# Mutating a minibinder against UPF0102 protein TTHA0372

The target is UPF0102 protein TTHA0372 from Thermaceae.

Target sequence: MGALRGRWAEEEALRFLLGKGYRLLWRNRRTPFGEVDLFMEKDGVYVVVEVKQRASARFGAPLEAITPGKVRRLLQSARFLLGRDDLPVRLEAVLVHGTPKDFRLEHLVLEL

Starting binder: MSAEKVKEEARKILSELSGIPEEDLTAEIDDEQESLFGRKYVEVDLEDKNGNEIVVFVWLKKDDLNVIFYYDNGFSEELIKKLKEALKKALSQ

All structures and outcomes here are predicted by a model, and none has been checked by experiment.

## Design 1: W59N

Q: The binder's Trp59, on its fourth strand, rests against Phe80 in a helix of the target. How does the design fare with W59N?

A: It ranks lower than the starting design. Asn59 makes no lasting contact with the target, although the binder's Gln33 picks up a hydrogen bond to target Arg29. A small amide probably cannot replace the broad, nonpolar face that tryptophan offers to Phe80. Trp59 stays.

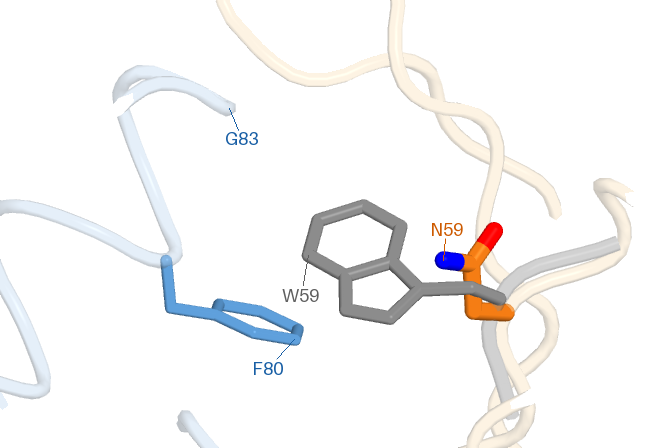
W59N near target Phe80 and Gly83, with the old side chain in gray, the new one in orange and the target's residues in blue. Each close-up shows one of several predicted models, with close polar atoms joined by dashes; the discussion ignores those that don't recur across predictions.

## Design 2: L36V

Q: Leu36, in a binder loop, nestles against target Trp26, Tyr46 and Leu82, and its backbone hydrogen-bonds to that of Leu81. What does L36V do?

A: The ranking is about the same, and the mutation is not adopted. Val36 keeps Trp26, Leu82 and the backbone bond, and exchanges Tyr46 for target Phe39. The binder's Phe37 loses its packing and backbone bond with Leu82, while its Arg39 gains a hydrogen bond to the backbone of target Gly83 and its Trp59 now touches that glycine. Valine still suits a hydrophobic patch, and the gains and losses seem to cancel.

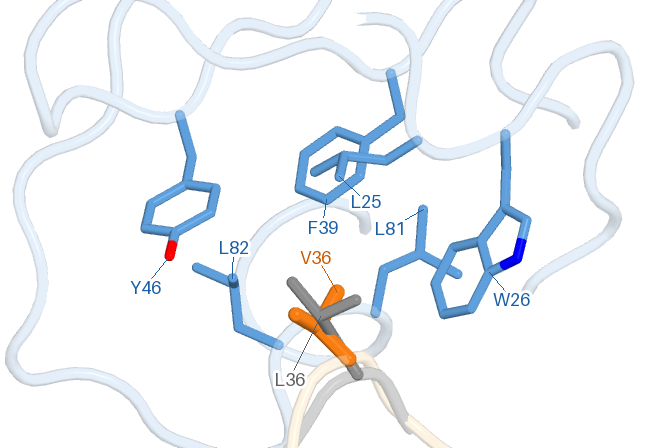
L36V among target Leu25, Trp26, Phe39, Tyr46, Leu81 and Leu82.

## Design 3: F37Y

Q: In the same binder loop, Phe37 lies against target Tyr46, Leu82, Arg84 and Leu87, with a backbone-to-backbone hydrogen bond to Leu82. What is the effect of F37Y?

A: This design ranks higher and becomes the best design so far. Tyr37 preserves those contacts and adds a hydrogen bond to Tyr46, while the binder's Glu34 loses its backbone hydrogen bond to target Arg29. The likely advantage is that the ring still covers the nonpolar surface and the added hydroxyl finds a polar partner beside it.

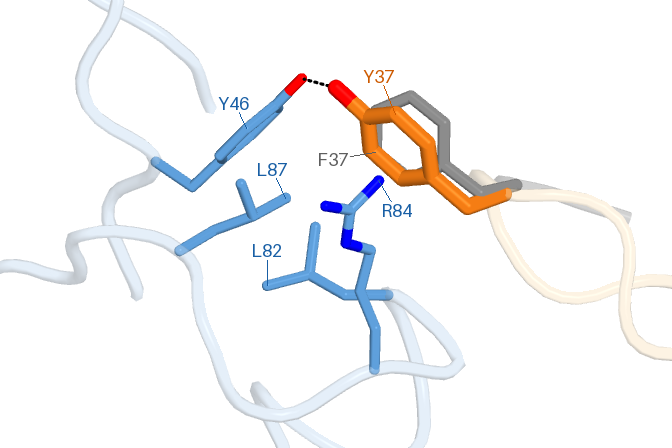
F37Y beside target Tyr46, Leu82, Arg84 and Leu87.

## Design 4: L36E+Y37D

Q: The binder's Leu36 and Tyr37 together cover target Trp26, Tyr46, Leu82, Arg84 and Leu87. What happens when L36E+Y37D makes both acidic?

A: The result ranks far lower, and the binder can no longer be placed reliably on the target. Burying carboxylates against a largely hydrophobic patch is probably costly, even with Arg84 nearby. Since the mutations come together, their shares cannot be separated, and neither is kept.

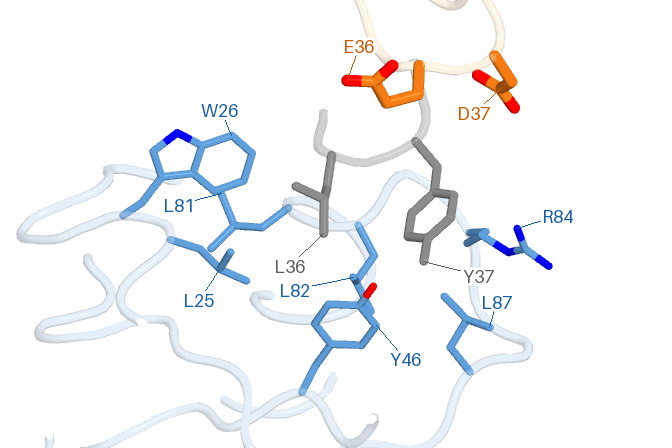
L36E+Y37D laid onto the earlier design's pose, with target Trp26, Tyr46, Leu81, Leu82, Arg84 and Leu87 among the residues drawn.

## Design 5: E34D

Q: Glu34, on the binder's second strand, only grazes target Trp26 and Arg29. How does E34D, which keeps the charge and shortens the side chain, compare with the best design so far?

A: It ranks far lower, with no dependable binding arrangement predicted. The old contacts do not explain so large a drop. Aspartate is generally less suited to strands than glutamate, so it may disturb the lead-in to the loop at 36 and 37. Glu34 is retained.

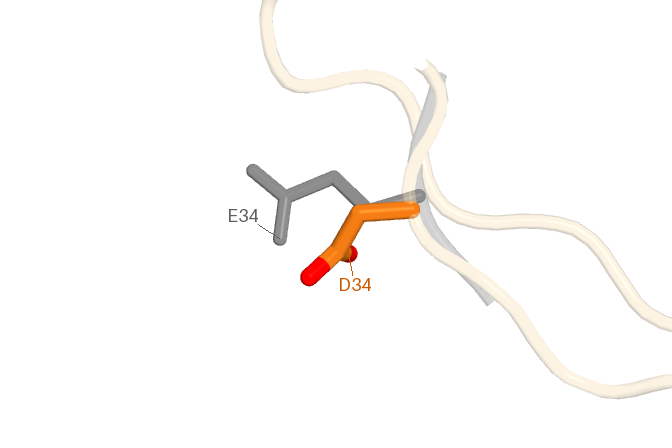
E34D, with no target residue close enough to be drawn.

## Design 6: V55L

Q: Val55, on the binder's fourth strand, is in marginal contact with Arg30 on a target strand. What comes of V55L?

A: The ranking hardly moves. Leu55 does reach far enough to lie against Arg30, whose side chain has a nonpolar stem, but the closer contact apparently adds little. Valine remains in place.

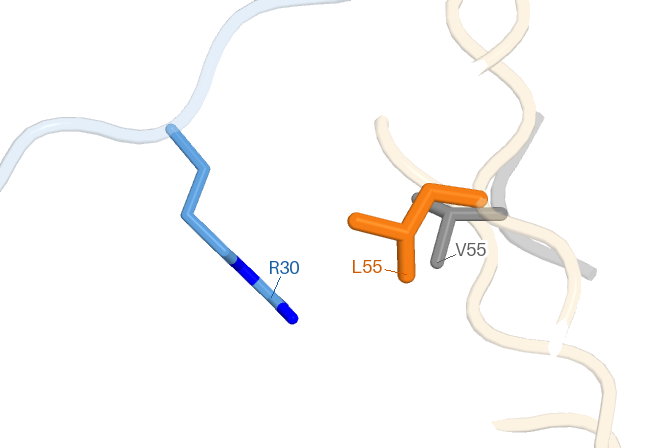
V55L next to target Arg30.

## Design 7: Y37R

Q: The binder's Tyr37 hydrogen-bonds to target Tyr46 and sits against it, Leu82, Arg84 and Leu87. Where does Y37R leave the design?

A: It ranks far lower than the best design so far, and its position on the target becomes uncertain. Arginine removes the aromatic ring and would bring a positive charge close to Arg84 and the leucines. Both changes plausibly hurt, and the mutation is discarded.

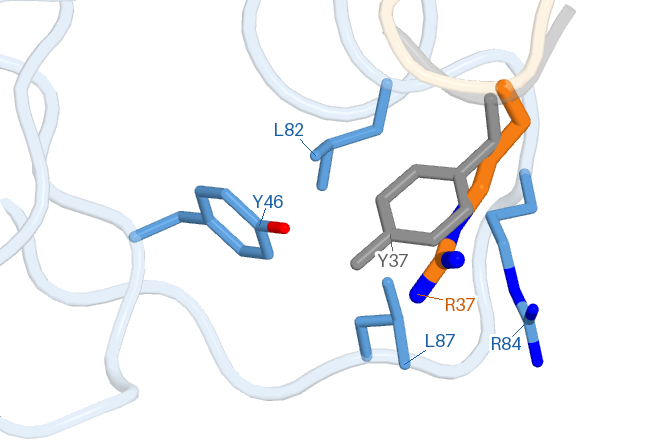
Y37R with target Tyr46, Leu82, Arg84 and Leu87.

## Design 8: S35G+F69L

Q: Ser35, on the binder's second strand, hydrogen-bonds to the backbone of target Leu82. Phe69, on the fifth strand, just brushes target Pro32. How does S35G+F69L fare?

A: The pair ranks far lower and yields no trustworthy model of the complex, so both mutations are dropped. Glycine lacks serine's hydroxyl and makes the backbone more flexible, which could unsettle the neighbouring loop. This design alone cannot distinguish that from an effect of F69L.

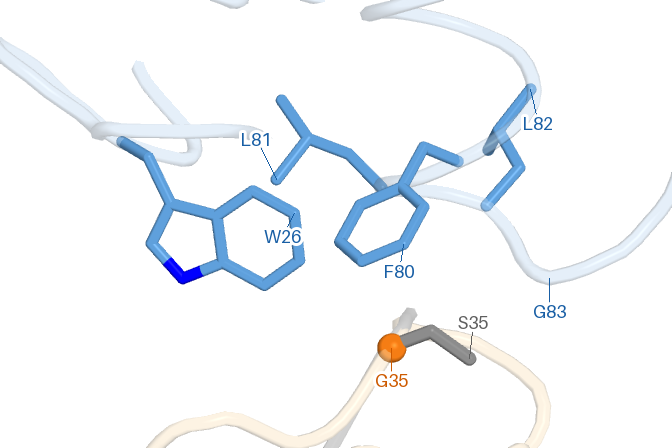
S35G near target Trp26, Phe80, Leu81, Leu82 and Gly83.

## Design 9: S35D

Q: With Phe69 left as it is, what does S35D do at the binder serine that bonds to the backbone of target Leu82?

A: Again the design ranks far lower, and the binder finds no well-defined placement. Serine's hydroxyl can donate a hydrogen bond to a backbone carbonyl, whereas charged aspartate cannot. Glycine cannot supply that side-chain bond either, so its loss is a plausible explanation for both results. Ser35 stays.

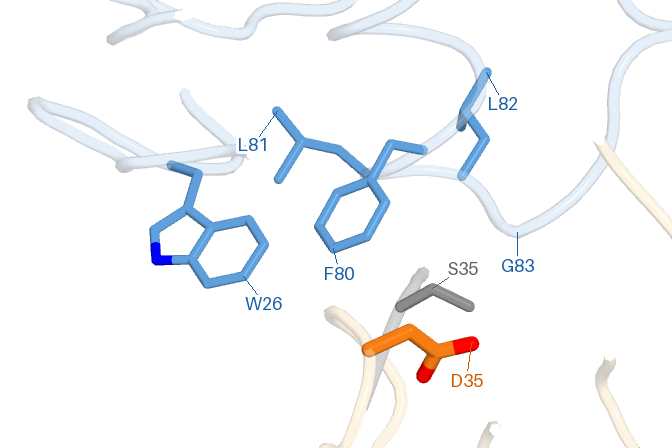
S35D near target Trp26, Phe80, Leu81, Leu82 and Gly83.

## Design 10: F69M

Q: The binder's Phe69 has only a glancing contact with Pro32, in a target loop. What changes with F69M?

A: The design ranks about level with the best design so far and does not replace it. Met69 settles against target Thr31 and Pro32. Its flexible, nonpolar chain seems to fit this surface without offering any advantage over the ring.

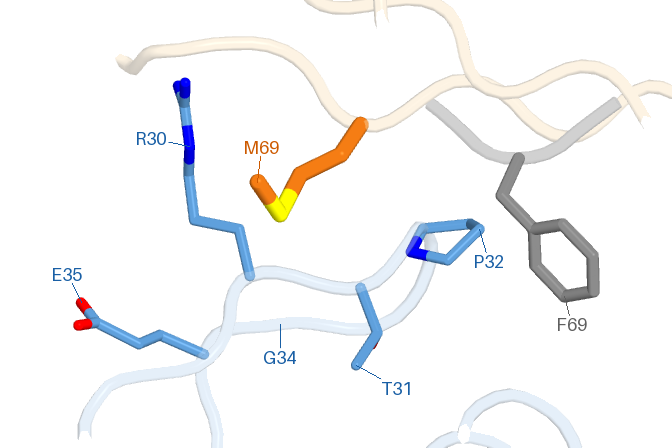
F69M, with the old binder laid onto the new pose, near target Arg30, Thr31, Pro32, Gly34 and Glu35.

## Design 11: F69R

Q: F69R puts a charged side chain in place of that same binder phenylalanine at the edge of target Pro32. How does it compare?

A: There is little change in rank, and Phe69 is kept. Arg69 lies along target Pro32 and Phe33, perhaps using its stem for packing while its charge stays exposed. Tolerance of both methionine and arginine suggests that S35G is the larger problem in design 8, though leucine at 69 is never tried alone.

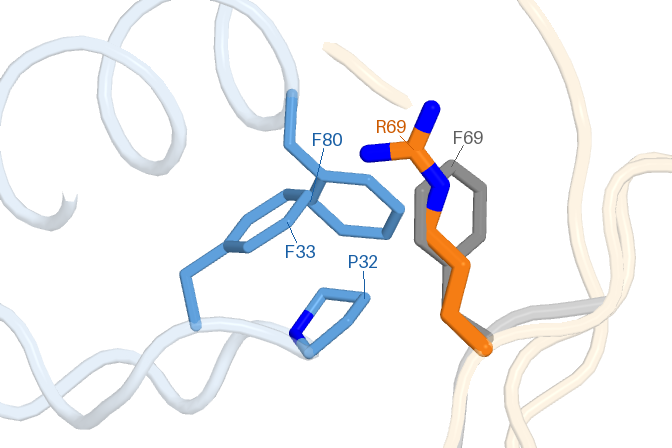
F69R with target Pro32, Phe33 and Phe80.

## Design 12: Y37L

Q: The binder's Tyr37 spans target Tyr46, Leu82, Arg84 and Leu87. What follows from Y37L, which offers them a hydrophobic side chain with no ring?

A: This design ranks lower, so tyrosine stays. Leu37 touches only Arg84, and the hydrogen bonds to Tyr46 and the Leu82 backbone disappear. The binder's Arg39 gains a bond to the backbone of target Gly83, without making up the difference. Since phenylalanine does span this site, the reach and flat shape of a ring appear to matter beyond hydrophobicity.

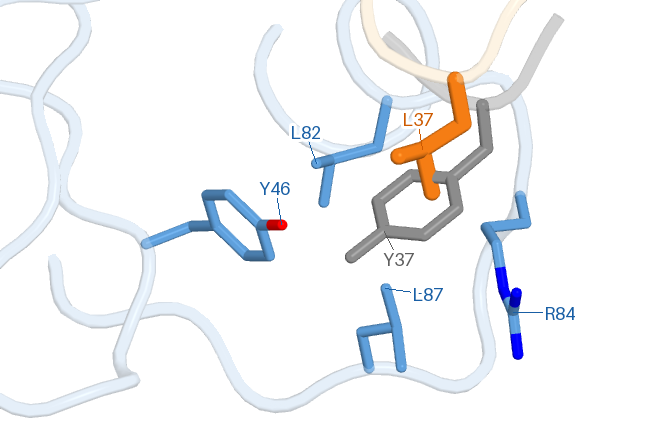
Y37L beside target Tyr46, Leu82, Arg84 and Leu87.

## Design 13: R39M+I68N

Q: Arg39, on the binder's third strand, leans on target Gly83. Ile68, on the fifth, has no consistent target contact in the best design so far. What does R39M+I68N do?

A: It ranks higher, and both mutations are carried forward. Met39 contacts Phe80 as well as Gly83, while Asn68 rests on target Pro32 and hydrogen-bonds to its backbone. The binder's Trp59 also gains contact with target Pro32 and Phe33, and its Glu53 forms a salt bridge with target Arg30. Methionine plausibly suits the nonpolar Phe80, and asparagine can donate to proline's carbonyl, but neither mutation can be credited alone.

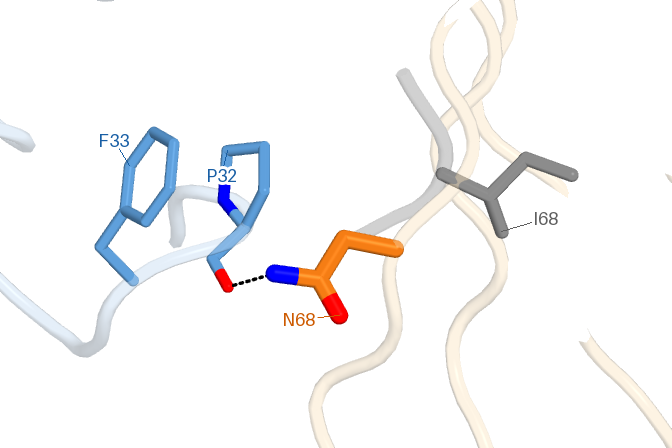
I68N, with the old binder laid onto the new pose, beside target Pro32 and Phe33.

## Design 14: Y70L

Q: Tyr70, on the binder's fifth strand, now sits against target Gly34. How does the design respond to Y70L?

A: It ranks higher and takes over as the best design so far. Leu70 contacts the target's Arg30 as well as Gly34, and the binder's Ser35 gains packing against target Leu82. The more compact side chain may fit better along the stem of Arg30 and let the binder sit more snugly.

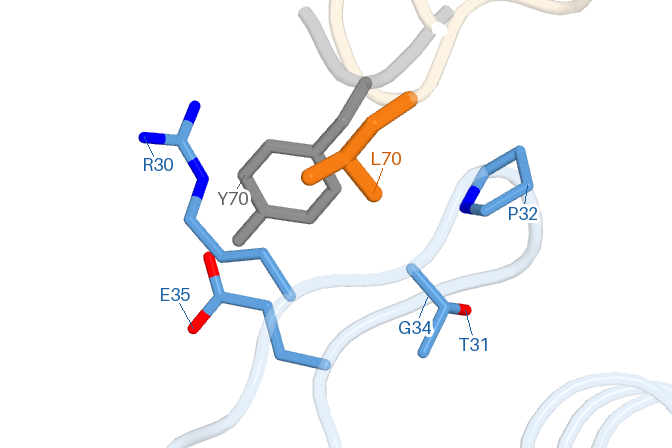
Y70L among target Arg30, Thr31, Pro32, Gly34 and Glu35.

## Design 15: Y37D+N68E

Q: The binder's Tyr37 fills the site around target Tyr46, and its Asn68 bonds to the backbone of target Pro32. What is the outcome of Y37D+N68E?

A: The design ranks lower, and neither mutation is kept. Asp37 retains the backbone bond to Leu82, but its packing is limited to Gly83 and Arg84. Glu68 loses the hydrogen bond and scarcely reaches Pro32. The binder's Ser35 lets go of Leu82 and its Phe57 of Phe80, although its Glu34 regains the backbone bond to Arg29.

Losing the ring and losing the amide donor could each contribute. A bound arrangement survives here with Asp37, which hints that L36E matters in design 4, but the two designs also differ elsewhere.

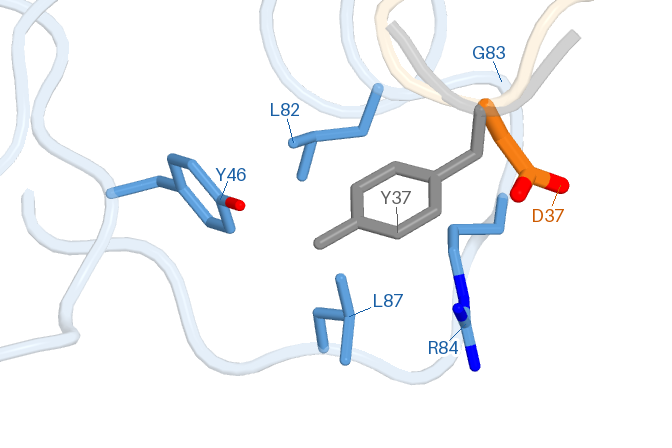
Y37D with target Tyr46, Leu82, Gly83, Arg84 and Leu87.

## Design 16: D30G

Q: The binder's Asp30, in a loop, forms a salt bridge with the target's Arg30. What does D30G do?

A: It ranks lower, and Asp30 is retained. Gly30 has no persistent contact with the target. The binder's Ser35, Met39 and Trp59 lose their packing on target Leu82, Phe80 and Pro32, respectively, while its Glu34 recovers the backbone bond to Arg29. The missing charge pair is a likely cause, and a looser loop may contribute to the more distant losses.

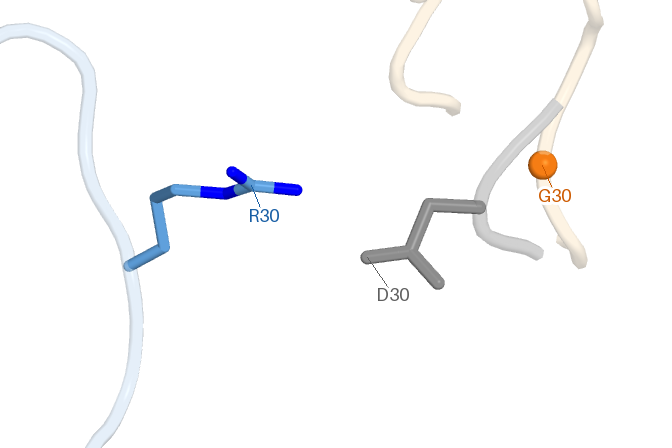
D30G next to target Arg30.

## What the target wants from a binder

Design 14 is the best overall. It carries F37Y, R39M, I68N and Y70L, ranks far higher than the starting design, and has a confidently predicted interface.

Final binder: MSAEKVKEEARKILSELSGIPEEDLTAEIDDEQESLYGMKYVEVDLEDKNGNEIVVFVWLKKDDLNVNFLYDNGFSEELIKKLKEALKKALSQ

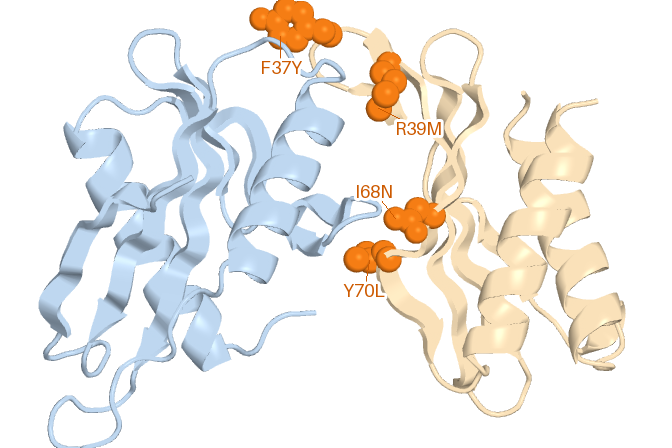
The whole final complex, with the target in pale blue, the binder in pale orange and the side chains that differ from the start as orange spheres.

At the patch formed by target Trp26, Tyr46, Leu82 and Leu87, the predictions favor a binder loop that combines hydrophobic packing with backbone hydrogen bonds to Leu81 and Leu82. Binder position 35 does best with serine, 36 accepts leucine or valine, and 37 prefers an aromatic ring, with tyrosine adding a bond to Tyr46.

Across target Phe80, Pro32 and Phe33, the favored binder presents large nonpolar side chains: Met39, Tyr41, Phe57 and Trp59. Tyr41 also hydrogen-bonds to target Arg29, and Asn68 to the Pro32 backbone. Met39 and Asn68 are supported only as a pair, while Tyr41 and Phe57 are never varied.

Around the target's Arg30, the predictions favor acidic partners and compact hydrophobic packing. The binder's Asp30, Glu43 and Asp45 form salt bridges with it, and Val55 and Leu70 lie against it. Binder Lys61 also pairs with target Asp85, though of these charged residues only Asp30 is tested. Position 55 tolerates leucine, and 69 tolerates methionine or arginine.

The predictions argue against introducing charge at binder positions 35 to 37, giving up the ring at 37, replacing Trp59 with a small polar residue, or removing the acid at 30. They also disfavor shortening Glu34 to aspartate, despite how little that residue touches the target.